Designing an antibody against KhpA

Our target was KhpA, an RNA-binding protein from Marinococcus. The site ran along its first helix, through an acidic stretch just beyond, and onto neighbouring strands and loops. Every structure and outcome here was computed, and none came from a binding measurement.

The target: MKSFAYIILERIVDYPDDINMTESEENGRLLIEVRVHPEDAGKVIGRQGKTIQAVRTLLQAKASAEGKNVRLTLLNDQK

The starting antibody Fv: VH: EVQLVESGGGLVQPGGSLRLSCAASGFTSDNEPYHWVRQAPGKGLEWVAYIRAEFDRTYYADSVKGRFTISADTSKNTAYLQMNSLRAEDTAVYYCARDDLRYGQNYRYYWGQGTLVTVSS VL: DIQMTQSPSSLSASVGDRVTITCRASQSIKKFLAWYQQKPGKAPKLLIYSASNLQSGVPSRFSGSRSGTDFTLTISSLQPEDFATYYCQQSKRILRTFGQGTKVEIK

Co-folded model of the target and the binder:
Amino acid sequence: MKSFAYIILERIVDYPDDINMTESEENGRLLIEVRVHPEDAGKVIGRQGKTIQAVRTLLQAKASAEGKNVRLTLLNDQK
Amino acid sequence: EVQLVESGGGLVQPGGSLRLSCAASGFTSDNEPYHWVRQAPGKGLEWVAYIRAEFDRTYYADSVKGRFTISADTSKNTAYLQMNSLRAEDTAVYYCARDDLRYGQNYRYYWGQGTLVTVSS
Amino acid sequence: DIQMTQSPSSLSASVGDRVTITCRASQSIKKFLAWYQQKPGKAPKLLIYSASNLQSGVPSRFSGSRSGTDFTLTISSLQPEDFATYYCQQSKRILRTFGQGTKVEIK
């Protein structure tokens, strides 16, 4: 799932090499935690959160095909 | 000290194969992307391939798609370029390069010294 | 893809001359442009990153500037060691592209 999320975010951001992610799993639920360059956080979220929700929808579709649930969290609070 | 050392260049006939290696040392992170950039004799620089191994992401120039495969072994800090179906126009010095990744940084290459590939009958 | 149009292709200059080299990007690349110097038989050497930032150890006679999609490398007073080929490179996209190069020759 991490690589799939990266492909999507890579197309959105200005600083793709600054994308960092962790992926963990608990009882069939995937948690993907993402940090991006500070200037890219707004692009990832999008107006009214529409962009990040579209990303979550795509991730959920892929995870559901594997019988799993996914949560994506944007962690833009540290460097 | 950051270093990139290419190897595996040589003379090969058209349709042949070579595998180039790029040994990296002195980098503080294993997550930095590798690039291959080539330069034909008397010509300019041409970007060839990219890998970010953590995310299984690879990119290729159109001129090499389907013939070249970039890979990396992060445990050895080494990238590879498998070159198949070589043509005379692939004759070049092949440079390995890595981005200097920093939060908020503009991408800059560290370069190796290059390795010469000659494709000739 | 983003094309980098570099000019001139070559120039002849004397020691002490002021030299300017330009690159134009086919679309916005913001400040994501680098300038490299290459001497025969050597790997390229970074001069300028982020359009205008001087790389450590590079002489202050080198400078870079940006106006929209137009980028300029300036050598304020050409020295003998500056006779080389210069390339611009965009790094806005993973698929990096280089300008065609500018050969600076002794007059």

Numbering runs sequentially along each chain. Antibody residues are marked heavy or light, and all others are the target's. At the outset, heavy Tyr50, heavy Arg52 and light Arg96 converged on Asp17, while heavy Phe55 and heavy Arg57 lay against the first helix.

1. We began with heavy S29D, F55Y and R102E. Only heavy Phe55 had steady contacts, resting on Lys2, Tyr6 and Met21, its backbone hydrogen-bonded to Ser3. The mutant came out behind the start in the prediction. It had no reliable pose; perhaps the added negative charge suited this acidic site poorly.

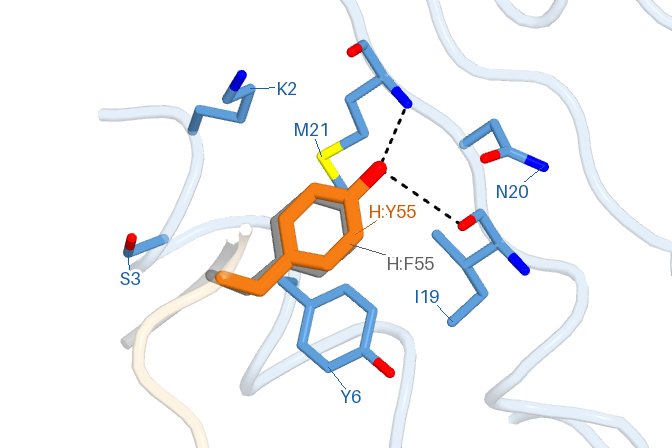
Heavy F55Y, old side chain gray and new orange, with target Lys2, Tyr6 and Met21 in blue. In every panel, a dashed line is a polar contact in that particular model; some don't hold up in repeat predictions, and the text doesn't count them.

2. Next came heavy L101A and Y103N with light K30T. Heavy Leu101 had touched Asp17, heavy Tyr103 had met Pro38 and the Val36 backbone, and light Lys30 had paired with Asp14. The edits were predicted to weaken binding. The placement was uncertain, but smaller side chains plausibly gave up packing.

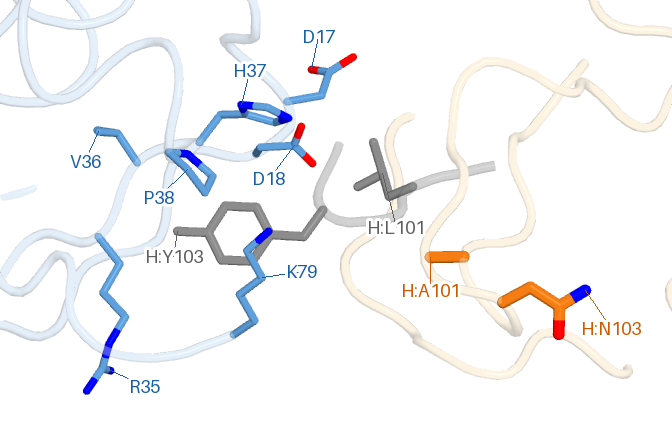
Heavy Y103N and L101A, overlaid on the earlier pose, near Asp17, Val36 and Pro38.

3. Heavy R52I and L101Y went in with light K30R. Heavy Arg52 had hydrogen-bonded to the backbone of Pro16, Asp17 and Ile19; the others had met Asp17 and Asp14, respectively. The set was predicted to destabilize the complex. No trustworthy pose emerged, possibly because isoleucine's side chain cannot donate hydrogen bonds.

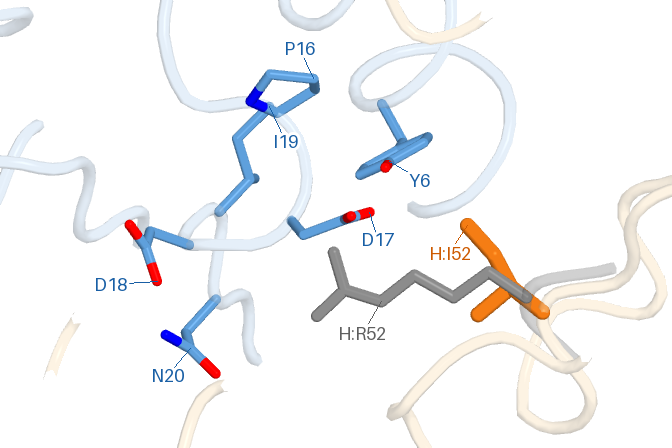
Heavy R52I, overlaid on the earlier pose, near Pro16, Asp17 and Ile19.

4. Heavy E54G, Y59R and L101I replaced a salt bridge partner of Lys2, a hydrogen bond partner of Glu10 and the leucine against Asp17. This mutant fell behind in the prediction. Its contacts were unresolved, though glycine could not have kept the salt bridge.

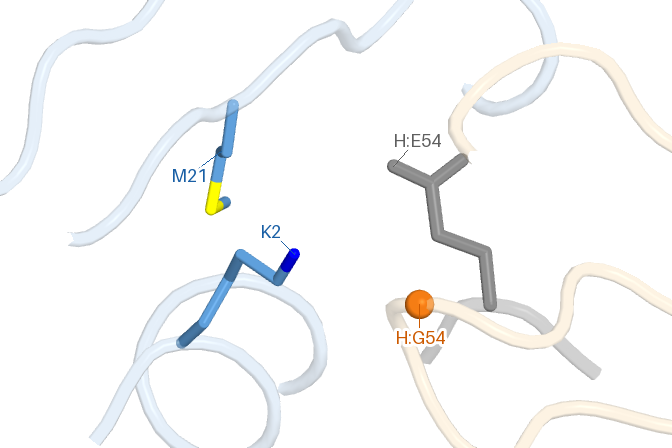
Heavy E54G beside Lys2 and Met21.

5. Heavy E32R and L101Y accompanied light I94R. Heavy Glu32 had lacked a steady partner, heavy Leu101 had touched Asp17, and light Ile94 had rested on Glu10 and Pro16. The mutant came out far ahead in the prediction, and all three edits were carried forward. Heavy Arg32 bonded to the Asp17 backbone and paired with Asp18, against which heavy Tyr101 packed. Light Arg94 kept the old packing and added a salt bridge to Glu10, although light Lys92 lost its bridge to Asp14. Better charge matching probably helped, but no edit was tested alone.

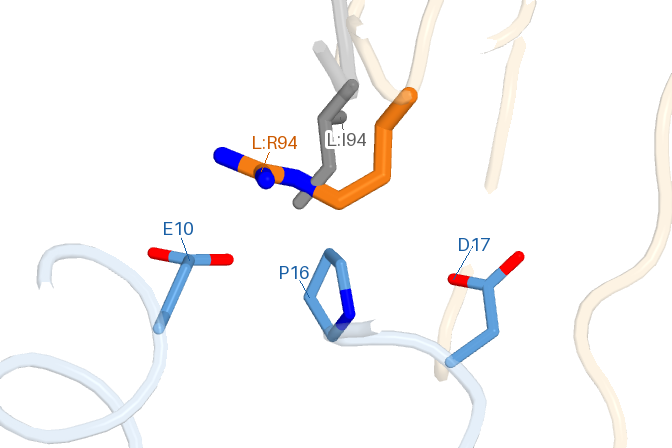
Light I94R beside Glu10, Pro16 and Asp17.

6. On that background came heavy E54D, F55L and Y107S. The glutamate had paired with Lys2, the phenylalanine had lain against Lys2, Tyr6 and Met21, and the tyrosine had hydrogen-bonded to Asp18. Binding was predicted to weaken. Leucine kept the packing partners, but the salt bridge and the Asp18 bond vanished, suggesting that aspartate and serine were too short.

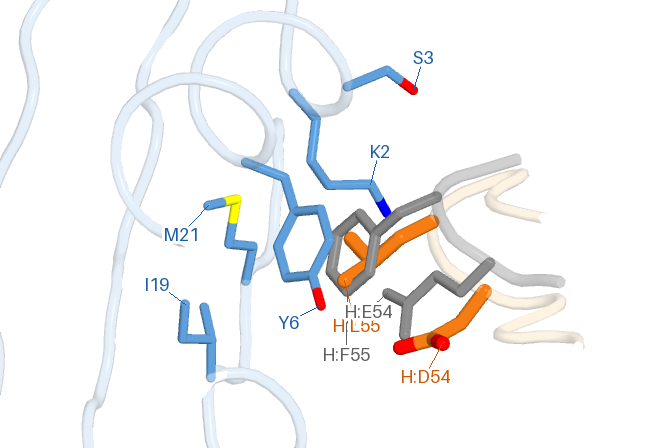
Heavy F55L and E54D beside Lys2, Tyr6 and Met21.

7. Heavy P33A and F55Y joined light K30R. Heavy Pro33 had touched Asp17, heavy Phe55 the patch around Tyr6, and light Lys30 Asp14. These edits were predicted to stabilize the complex, and the mutant became the best design so far. Heavy Tyr55 retained the packing and added a hydrogen bond to the Met21 backbone, a plausible source of the gain. Light Arg30 still paired with Asp14, while heavy Ala33 only grazed Asp17 and heavy Arg32 lost its Asp18 bridge. Heavy F55Y had also appeared in the first mutant, so context evidently mattered.

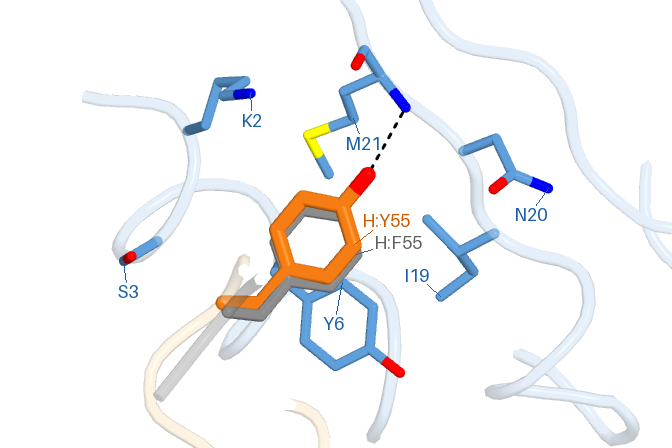
Heavy F55Y beside Lys2, Tyr6 and Met21.

8. Heavy R57P came with light R94L and R96Y. The first two arginines had paired with Glu10, the third with Asp17. The prediction put this mutant far behind. It had no dependable pose, and stripping positive charge from opposite those carboxylates was a likely cause.

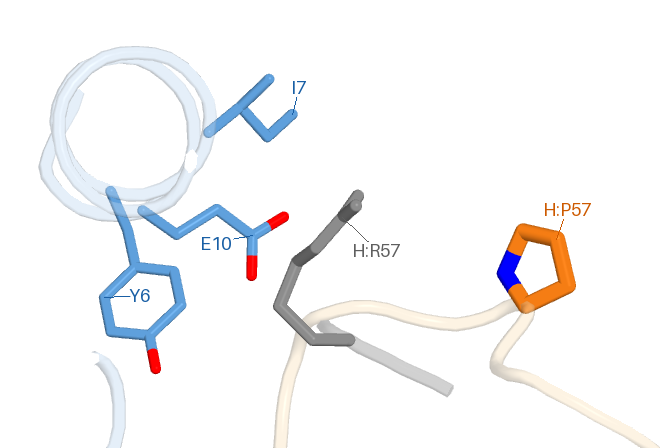
Heavy R57P, overlaid on the earlier pose, near Tyr6, Ile7 and Glu10.

9. Then came heavy R52F with light R93T and R94H. Heavy Arg52 had bonded to Asn20 and the Ile19 backbone, light Arg93 to the Arg11 backbone, and light Arg94 to Glu10. The combination was predicted to weaken binding. Phenylalanine lay against Tyr6 and Asp17, threonine lost contact, and histidine hydrogen-bonded to Glu10. The new packing apparently did not repay the lost polar contacts.

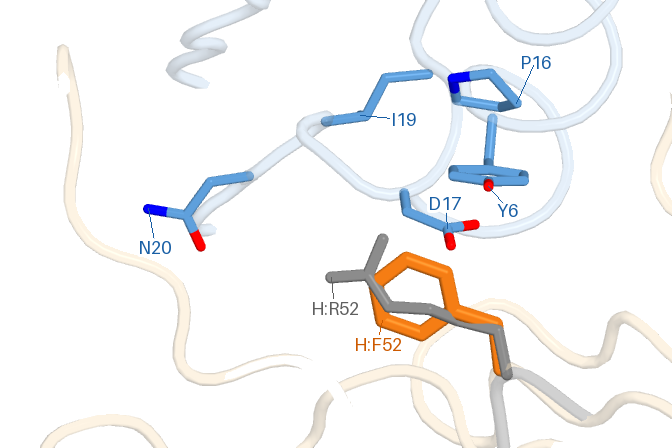
Heavy R52F beside Tyr6, Asp17, Ile19 and Asn20.

10. Heavy A33R accompanied light F32L and R94I. Heavy Ala33 had grazed Asp17, light Phe32 had covered Asp14 and Tyr15, and light Arg94 had paired with Glu10. The mutant came out behind in the prediction. Heavy Arg33 gained a salt bridge to Asp17, but heavy Arg32 lost its bond there, leucine reached only Tyr15, and isoleucine merely packed. Those losses may have outweighed the gain.

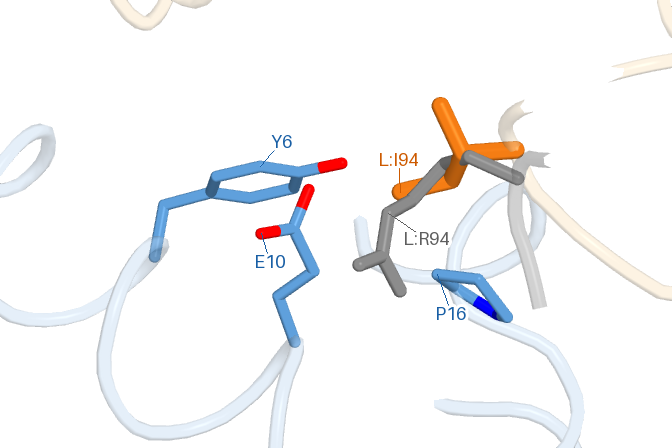
Light R94I beside Tyr6, Glu10 and Pro16.

11. Heavy E54W and G104M went in with light R94N. Heavy Glu54 had paired with Lys2, heavy Gly104 had brushed Pro38, and light Arg94 had met Glu10 and Pro16. The edits were predicted to destabilize the complex greatly. Tryptophan leaned on Lys2, methionine added little, and asparagine hydrogen-bonded to Glu10 but left Pro16. Losing the Lys2 and Glu10 salt bridges together probably hurt.

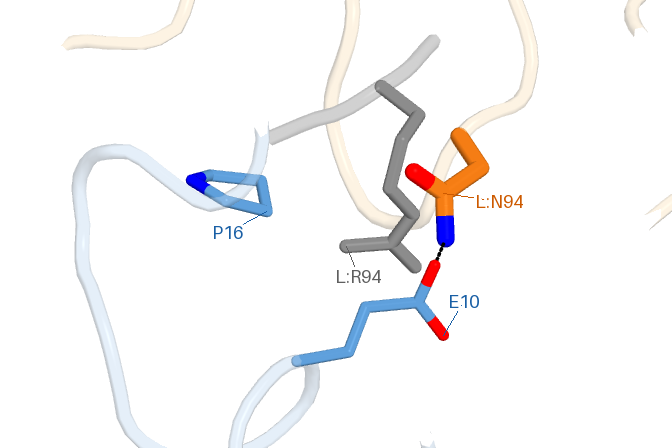
Light R94N beside Glu10 and Pro16.

12. Heavy R52S joined light S50T and R94K. Heavy Arg52 had held Ile19 and Asn20, light Ser50 nothing steadily, and light Arg94 Glu10 and Pro16. Predicted binding weakened sharply. The pose was unresolved, but since lysine preserved the charge, shortening heavy Arg52 was a reasonable suspect.

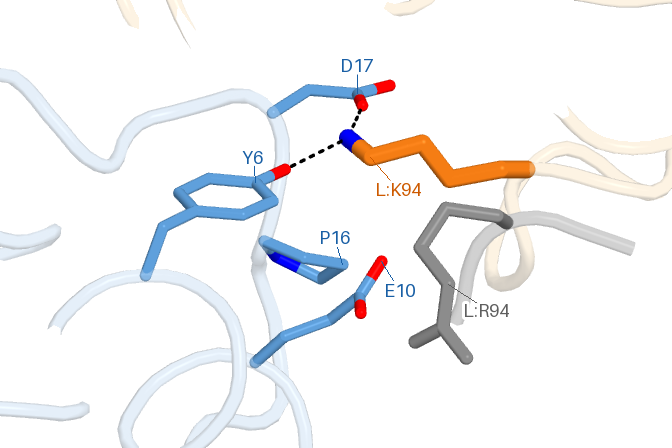
Light R94K beside Glu10, Pro16 and Asp17.

13. Heavy A33P and Y101A came with light R94H. Heavy Ala33 had skimmed Asp17, heavy Tyr101 had engaged Asp18 and Asn20, and light Arg94 had paired with Glu10. The prediction was about level, and the best design so far stayed. Heavy Ala101 lost contact, and histidine packed without a salt bridge. However, proline settled against Asp17 and heavy Arg32 regained Asp18, which may have compensated.

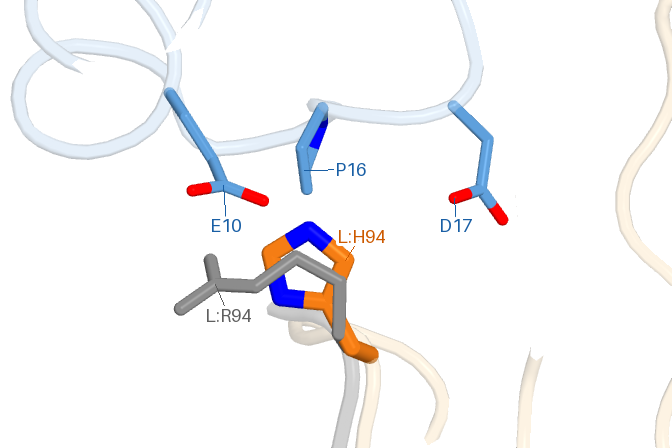
Light R94H beside Glu10, Pro16 and Asp17.

14. Next were heavy Y55R and D56E with light S50T. Heavy Tyr55 had rested on Lys2, Tyr6 and Met21, heavy Asp56 had hydrogen-bonded to Ser3, and light Ser50 had no steady partner. This mutant landed far behind in the prediction. It could not be placed reliably; arginine near Lys2 may have traded aromatic packing for repulsion.

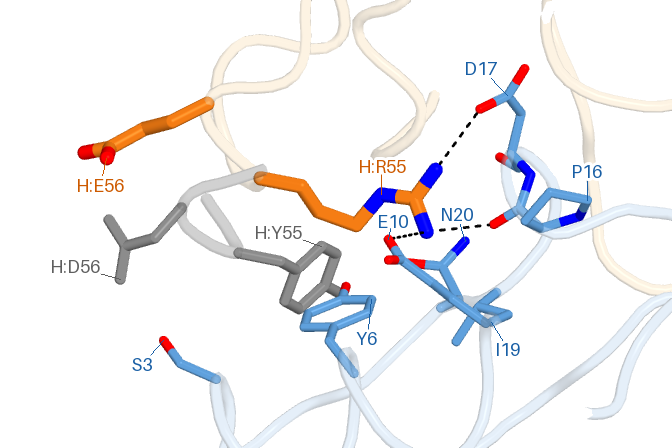
Heavy Y55R and D56E with Ser3, Tyr6 and Ile19.

15. Heavy R52F, Y101P and R102S followed. Heavy Arg52 had bonded to Ile19 and Asn20, heavy Tyr101 had met Asp18 and Asn20, and heavy Arg102 had no lasting contact. They were predicted to weaken binding greatly. Phenylalanine again touched Tyr6 and Asp17, proline and serine found no partner, and heavy Tyr107 lost its bond to Asp18. The polar network there seemed to have frayed.

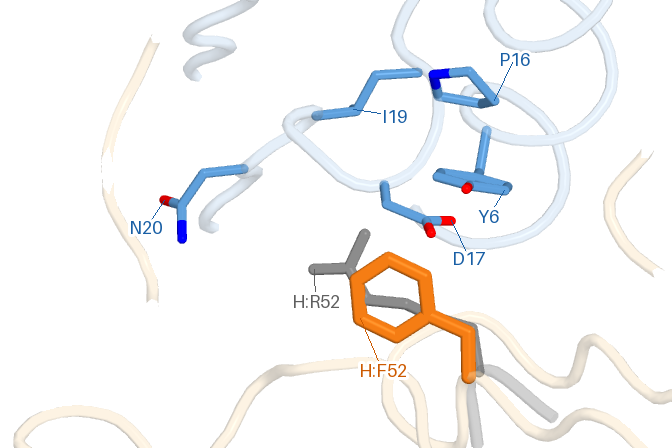
Heavy R52F beside Tyr6, Asp17 and Asn20.

16. Heavy R32W, R57P and Y101F were combined. Heavy Arg32 had bonded to Asp17 and Asn20, heavy Arg57 had spanned Tyr6, Ile7 and Glu10, and heavy Tyr101 had bonded to Asn20. The set was predicted to destabilize the complex severely. No clear pose emerged, perhaps because every edit removed a hydrogen bond donor.

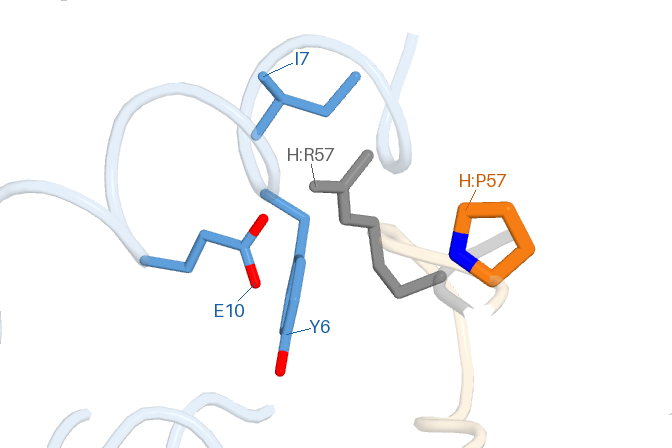
Heavy R57P, overlaid on the earlier pose, near Tyr6, Ile7 and Glu10.

The overall best was the seventh mutant, carrying heavy E32R, P33A, F55Y and L101Y with light K30R and I94R. It came out far ahead of the start in the prediction, with a moderately confident interface.

Its sequence: VH: EVQLVESGGGLVQPGGSLRLSCAASGFTSDNRAYHWVRQAPGKGLEWVAYIRAEYDRTYYADSVKGRFTISADTSKNTAYLQMNSLRAEDTAVYYCARDDYRYGQNYRYYWGQGTLVTVSS VL: DIQMTQSPSSLSASVGDRVTITCRASQSIRKFLAWYQQKPGKAPKLLIYSASNLQSGVPSRFSGSRSGTDFTLTISSLQPEDFATYYCQQSKRRLRTFGQGTKVEIK

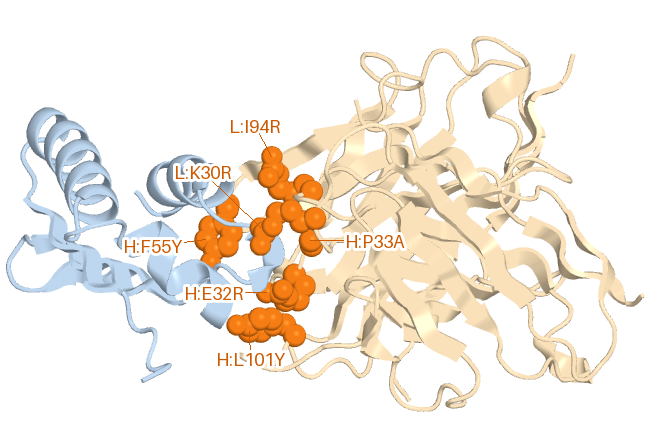
The whole final complex, target pale blue and antibody pale orange, with side chains changed from the start as orange spheres.

So what did this target want? Because edits came in groups, the answer is an inference. The predictions favored arginines facing the acidic surface: heavy 57 and light 94 at Glu10, and heavy 32 and light 96 at Asp17. They favored a long hydrogen bond donor at heavy 52, glutamate at heavy 54 opposite Lys2, and an aromatic ring at heavy 55, where tyrosine could reach the Met21 backbone. Tyrosines at heavy 101 and 107 covered Asp18, although one mutant tolerated alanine at heavy 101 together with histidine at light 94. The predictions disfavored mutants that replaced heavy Arg52, put proline at heavy 57, or gave up the salt bridge to Lys2 or heavy Tyr107's bond to Asp18.